A binder to this site on a YCII-related domain-containing protein from Actinomycetota faces a problem of mixed chemistry. Helices present aromatic and aliphatic side chains among charged ones, while a neighbouring strand and loop offer polar backbone. Covering nonpolar surface is generally favourable, but any polar group stripped of water in the process needs a new partner.

Target sequence: MKYAMLIYGDDSQWVDLPGEEKVKLRAEEMPRWVALFEELQKADPDVSGHELDGRTTAKVVRVRDGERIVTDGPFAETKEVVGGVFLADLPDLDEAIRLASQIPVAEMGSIEIRPVVQ

Starting nanobody (VHH): QVQLVESGGGSVQAGGSLRLSCAASGKTFEIFYMGWFRQAPGKEREGVAALLADGTYSYYADSVKGRFTVSLDNAKNTVYLQMNSLKPEDTALYYCAASRNLIGINLKPDQYGYWGQGTQVTVSA

Predicted starting complex, target first:
């Protein structure tokens, strides 16, 4: 079954760091990300994953009474915002949960798992 | 914005060597990965090698392991691909690519947002 894994994290502590420092901090996580992606590719060779840019790049669009309303920032006022997504065809929900628990962000943020309607 | 310029392509006989270079300029501090891809006529673009922008980790396609080496010169913002023991099937247009994406080192083209224009490598029997 295909699952979406939505990665939620708090990026507020990272937004002001110099880019070279961000690369160093994220490089410490890279072996875990590499191992995870290798497992995902074994389960689904067509797995896709995308990192989203930071919350300050977000736009929210609504239409109310025929009027388009555009606001900055994520939809909800929360510390955790969606920062990435995997789409993977996995054997069952238990395997999806096992793999999601290996996502480094899961230790400080949250991973939401939902079946894709097919 | 990041710009990538490849160089070092050319023609070589089987068993020979070439060294490709990729010079990066612009907002290079945003780049997590740099990689090399290739495309032969009538084929899909395929990943060859990739490394973290700080040079601490690298990844290779199985078809080039032991023959190709990717490396980084931070002082020049330049990534190299040393290609040894070249075979006719290595003939392709070689592209340098760069990614701001954190999610794993991989050799899939859709993970890379910045691309060079390519440099031709031709290996004759």
């Amino acid at each position: 079954m295909k699952y979406a894994m939505l990665i939620y994290g708090d990026d507020s502590q990272w937004v002001d760091l110099p880019g070279e420092e961000k690369v160093k901090l994220r490089a410490e996580e890279m072996p875990r990300w590499v191992a995870l992606f290798e497992e995902l590719q074994k389960a689904d060779p067509d797995v896709s994953g995308h990192e989203l840019d930071g919350r300050t790049t977000a736009k929210v669009v609504r239409v109310r009474d025929g009027e388009r309303i555009v606001t900055d920032g994520p939809f909800a006022e929360t510390k955790e915002v969606v920062g990435g997504v995997f789409l993977a065809d996995l054997p069952d929900l238990d395997e999806a949960i096992r793999l999601a628990s290996q996502i480094p962000v899961a230790e400080m943020g949250s991973i939401e798992i939902r079946p894709v309607v097919q | 914005q990041v710009q990538l310029v490849e160089s070092g392509g050319g023609s070589v006989q089987a068993g020979g060597s070439l060294r490709l270079s990729c010079a990066a300029s612009g907002k290079t501090f945003e780049i997590f990965y740099m990689g090399w891809f290739r495309q032969a006529p009538g084929k899909e673009r395929e990943g060859v090698a990739a490394l973290l922008a700080d040079g601490t980790y690298s990844y290779y396609a199985d078809s080039v392991k032991g023959r190709f080496t990717v490396s980084l010169d931070n002082a020049k913002n330049t990534v190299y691909l040393q290609m040894n023991s070249l075979k006719p099937e290595d003939t392709a247009l070689y592209y340098c690519a760069a990614s701001r994406n954190l999610i794993g080192i991989n050799l899939k083209p859709d993970q890379y947002g910045y691309w060079g224009q390519g440099t031709q490598v031709t290996v004759s029997a």

All structures and outcomes here are computed, not measured. Residues are numbered sequentially along each chain, not by an antibody scheme. Each mutant is made from, and compared with, the best design so far, called the incumbent.

## Mutant 1: D54L

D54L comes out ahead of the starting design in the prediction. In CDR2, aspartate has no stable partner, whereas leucine lies against the target's helical A27, probably suiting this nonpolar spot better than a charge does. Elsewhere, binder I103 gains target F37 and G84, and binder N101 hydrogen-bonds to the backbone of target E51, although binder F32 and N106 lose target V23 and F37, respectively. The change is carried forward.

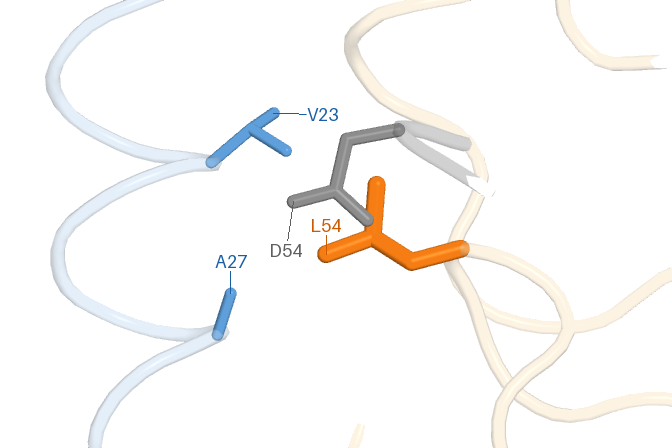
D54L near target V23 and A27, with the old side chain gray, the new one orange and target residues blue. Throughout, dashed lines are the polar contacts of just the one model drawn; only those that persist from model to model count as bonds in the text.

## Mutant 2: I105V

I105V comes out behind in the prediction. The CDR3 isoleucine rests against target V47, while the shorter valine only grazes target F37, and binder I103 loses its own contact with that ring. Valine seems too short to reach the target's loop, and I105 stays.

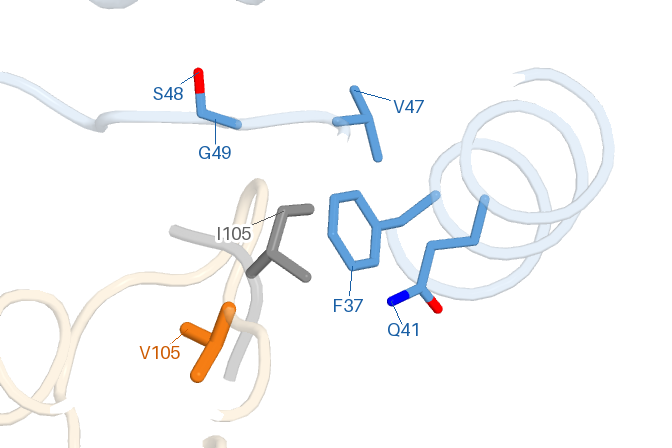
I105V with target F37, Q41, V47, S48 and G49.

## Mutant 3: G104K

The prediction puts G104K far behind, and it is discarded. This CDR3 glycine brushes G49 in the target's strand, and with lysine the complex cannot be modelled reliably. There may be no room for a side chain, or the loop may need glycine's backbone freedom.

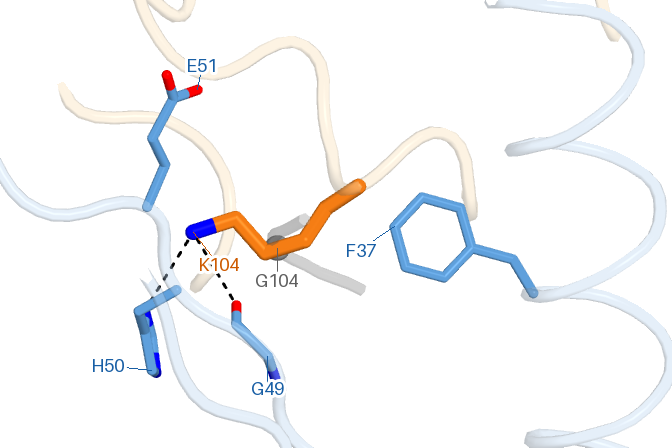
G104K with target F37, G49, H50 and E51.

## Mutant 4: L54I

L54I falls behind the incumbent in the prediction. Isoleucine keeps leucine's contact with target A27 and adds target M30, while binder F32's neighbour on the target, R26, is newly reached by binder L102. These gains do not explain the result, though branching close to the backbone may fit CDR2 less well. Leucine is retained.

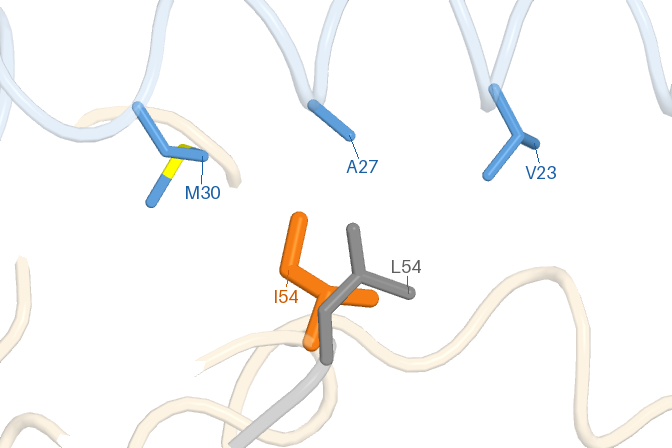
L54I beside target V23, A27 and M30.

## Mutant 5: L52Y

With L52Y, the design comes out behind in the prediction. The CDR2 leucine meets target M30, and tyrosine extends this to target V34. Binder F32 and A53 also gain target V23 and M30, respectively. The contacts leave the setback unexplained, and L52 stays.

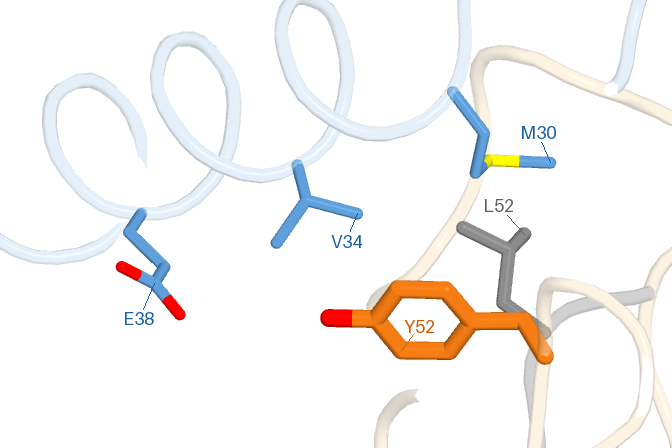
L52Y with target M30, V34 and E38.

## Mutant 6: K108Y

K108Y comes out behind in the prediction and is dropped. In CDR3, lysine only skims D46 in the target's loop, whereas tyrosine lies against it; binder L102 also gains target R26. Closer contact may not repay the loss of a positive charge near a carboxylate.

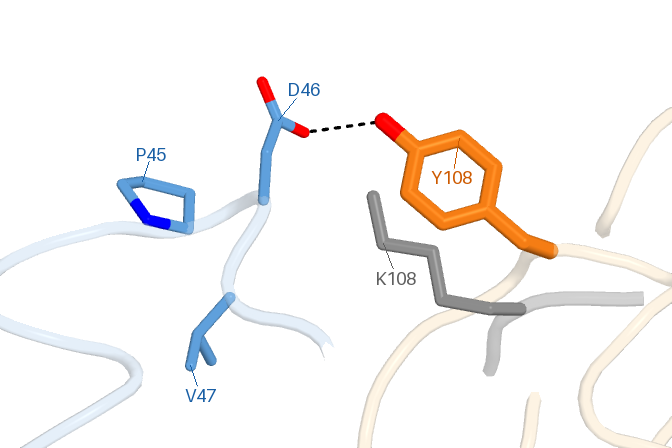
K108Y beside target P45, D46 and V47.

## Mutant 7: Y57K

Y57K is about level with the incumbent in the prediction. This CDR2 position trades nonpolar contact with target V34 for a salt bridge to target E38. In CDR1, F29 shifts from target G19 to E20 and binder F32 gains target V23 and A27, while binder I103 loses target G84. Gains and losses appear to cancel, and the change is not adopted.

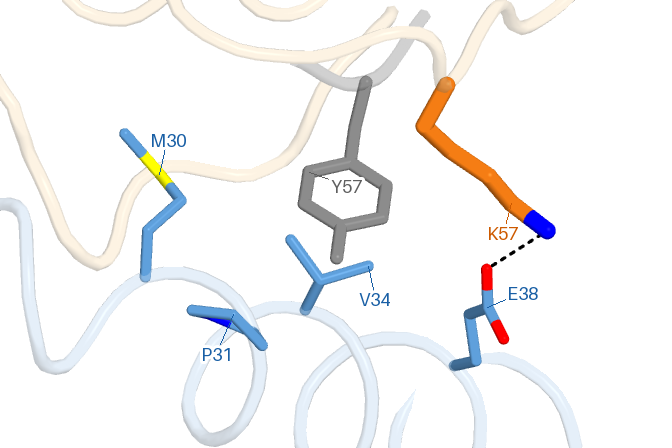
Y57K with target M30, P31, V34 and E38.

## Mutant 8: L52D

The prediction leaves L52D roughly even with the incumbent, which stands. Aspartate meets target V34 in place of M30. Binder F29, F32 and L102 gain target E20, A27 and R26, respectively, but binder N101 loses its bond to target E51, and binder I103 loses target F37 and F86. A nonpolar side chain at position 52 thus seems dispensable.

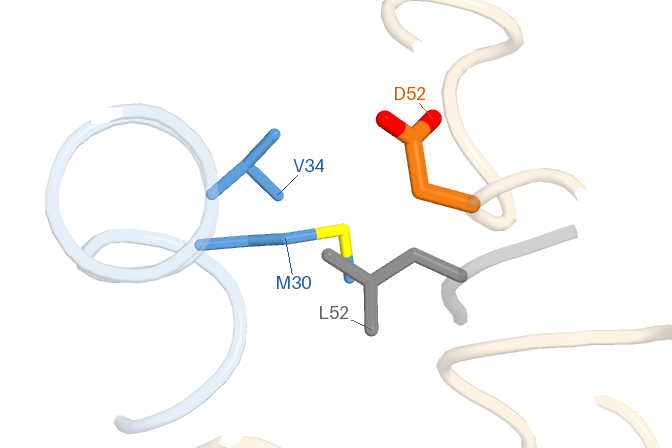
L52D near target M30 and V34.

## Mutant 9: L102V

L102V comes out behind in the prediction and is set aside. Valine preserves this CDR3 residue's contacts with target M30 and W33 and its backbone hydrogen bond to target E51, and adds target R26. The losses lie further along the loop, where I103 leaves target F37 and G84 and binder I105 leaves target V47. A shorter side chain may alter how the whole loop sits.

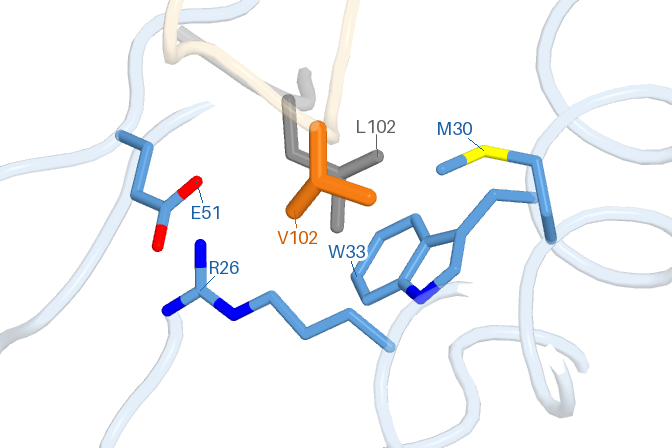
L102V with target R26, M30, W33 and E51.

## Mutant 10: L54G

L54G lands behind in the prediction, so leucine stays. Glycine gives up target A27 and finds no lasting replacement. Binder F29 and K108 gain contact with target E20 and D46, respectively, while binder I103 loses target G84. The result suggests that leucine contributes through its own nonpolar surface, beyond removing the original charge.

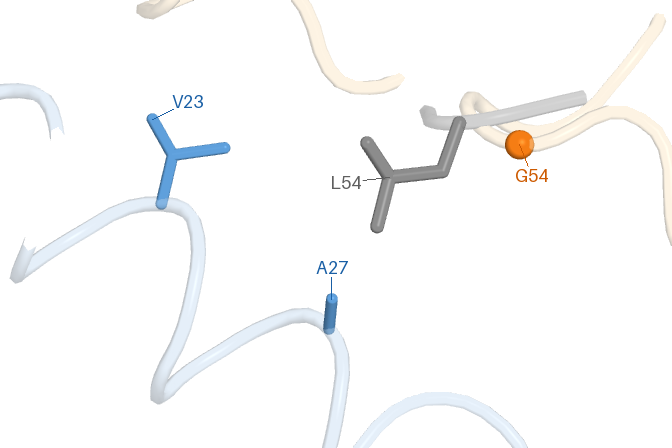
L54G near target V23 and A27.

## Mutant 11: I103T

The prediction places I103T behind the incumbent. This CDR3 isoleucine nestles among target W33, F37, G49, H50, E51, G84 and F86. Of these, threonine keeps only F37, G49 and F86, adding a hydrogen bond to the G49 backbone. Binder N101 loses its own bond there, and binder I105 loses target V47. A smaller, polar residue probably fills this aromatic-lined space poorly, and I103 is kept.

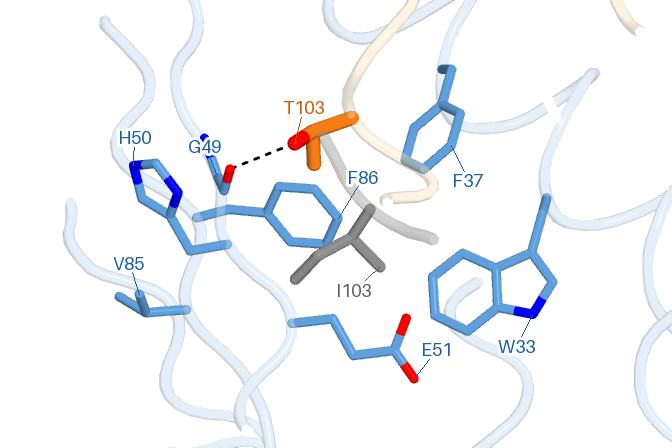
I103T among target W33, F37, G49, H50, E51, V85 and F86.

## Mutant 12: Y59N

Y59N comes out behind in the prediction and is not kept. The CDR2 tyrosine makes glancing contact with target F37 and Q41, and asparagine with Q41 alone. So small a difference explains little, although the ring may help shield the edge of the interface.

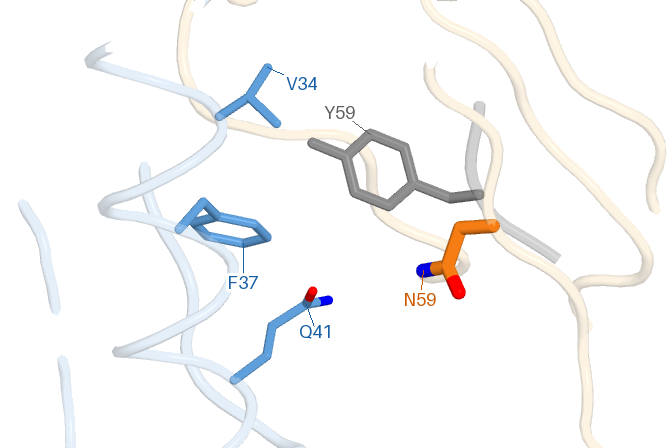
Y59N with target V34, F37 and Q41.

## Mutant 13: Y59V

Y59V finishes behind the incumbent in the prediction. Valine loses tyrosine's light contacts with target F37 and Q41, while binder I103 and I105 lose target G84 and V47, respectively. Since neither a small polar nor a small nonpolar residue matches tyrosine, its size or ring may support the neighbouring loop. Y59 stays.

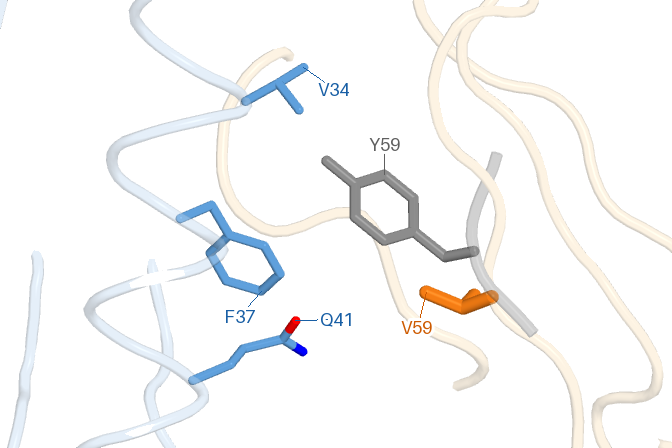
Y59V with target V34, F37 and Q41.

## Mutant 14: Y57W

Y57W comes out ahead in the prediction. Where tyrosine rests on target V34, tryptophan spreads along the same helix over V34, F37, E38 and Q41. The broad indole plausibly covers surface that neither tyrosine nor lysine can, including the nonpolar stems of polar side chains. The incumbent becomes D54L+Y57W.

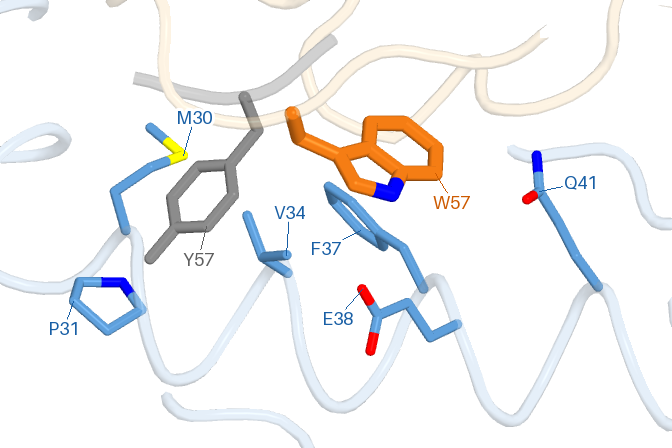
Y57W with target M30, P31, V34, F37, E38 and Q41.

## Mutant 15: L54G

L54G, now made alongside binder W57, comes out far behind in the prediction. Leucine in this incumbent lies against target M30, and glycine has no stable partner. Binder W57 loses target F37, binder I105 loses target L40, and the backbones of binder I103 and target G49 are no longer bonded, though binder Q111 gains a bond to that target backbone. Leucine, which is retained, may help seat both loops.

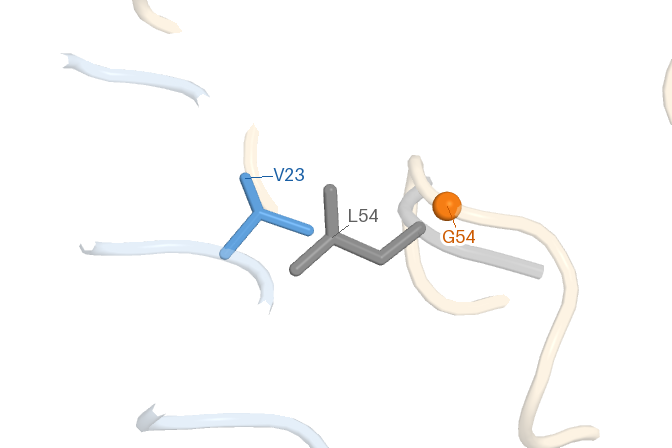
L54G near target V23, with the old binder laid onto the new pose.

## Mutant 16: G104D

With G104D, the design falls far behind in the prediction. Glycine lightly contacts target G49, whereas aspartate yields no trustworthy arrangement of the complex, so its contacts are unknown. That opposite charges fare alike points to crowding or backbone shape more than to the sign of the charge. G104 stays.

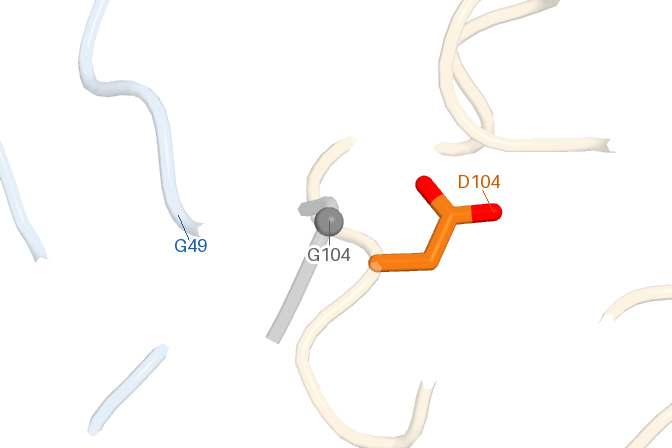
G104D beside target G49.

## Mutant 17: L102F

L102F comes out far ahead in the prediction. Phenylalanine keeps leucine's contacts with target M30, W33 and F37 and its backbone bond to target E51, and adds target R26. Binder W57 gains a hydrogen bond to target E38, while binder I103 loses target W33 and its backbone bond to target G49. Valine also reaches R26, so the likelier cause is a large ring fitting among methionine and aromatic side chains. The change joins the incumbent.

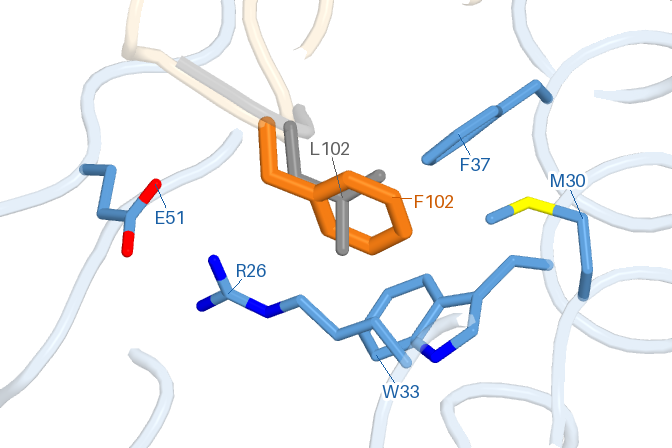
L102F among target R26, M30, W33, F37 and E51.

## Mutant 18: I105L

The prediction puts I105L far behind. Isoleucine contacts target F37, L40, Q41 and V47, and its backbone hydrogen-bonds to Q41; leucine loses both L40 and that bond. Binder W57 also loses its bond to target E38 and binder N106 leaves target V47, although binder I103 regains target W33. Taken with valine, this suggests that both length and branching matter. I105 is kept.

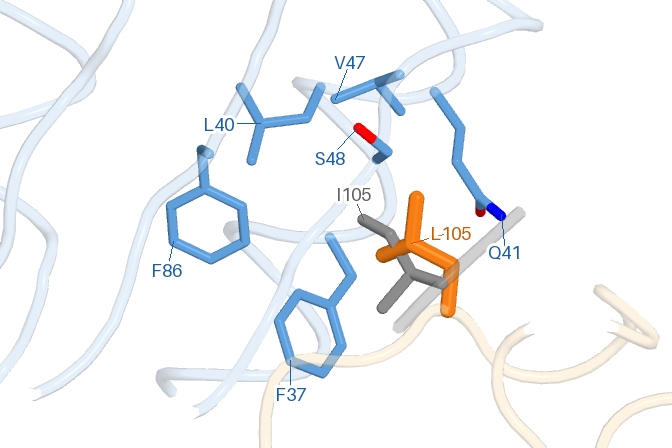
I105L with target F37, L40, Q41, V47, S48 and F86.

## What the predictions favor

The best design is D54L+Y57W+L102F, which comes out far ahead of the start in the prediction and has a confidently modelled interface.

Final sequence: QVQLVESGGGSVQAGGSLRLSCAASGKTFEIFYMGWFRQAPGKEREGVAALLALGTWSYYADSVKGRFTVSLDNAKNTVYLQMNSLKPEDTALYYCAASRNFIGINLKPDQYGYWGQGTQVTVSA

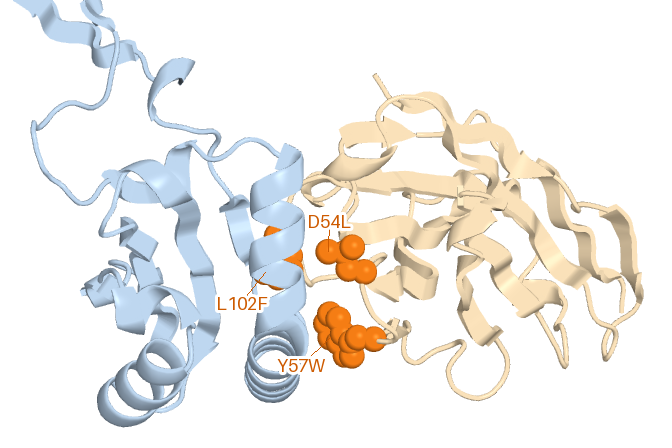
The final complex, with the target pale blue, the binder pale orange and side chains that differ from the start as orange spheres.

The predictions favor a nonpolar CDR3 core: an aromatic ring at 102 against target M30, W33 and F37, isoleucine at 103 between the target's helix and strands, and isoleucine at 105 reaching target L40 and V47. Polar contacts flank this core, with binder N101 bonding to the backbone of target G49 and E51, binder N106 to that of target V47, and binder K108 pairing with target D46. In CDR2, they favor leucine at 54 against target V23 and M30, tryptophan at 57 along the helix from target V34 to Q41, and tyrosine at 59 beside target Q41.

On the binder, they argue against charged replacements for G104, smaller side chains at 54, 59, 102, 103 and 105, and tyrosine at 52 or 108. Even exchanging leucine and isoleucine at 54 or 105 is disfavored, so the shape of a nonpolar side chain appears to matter as well as its size.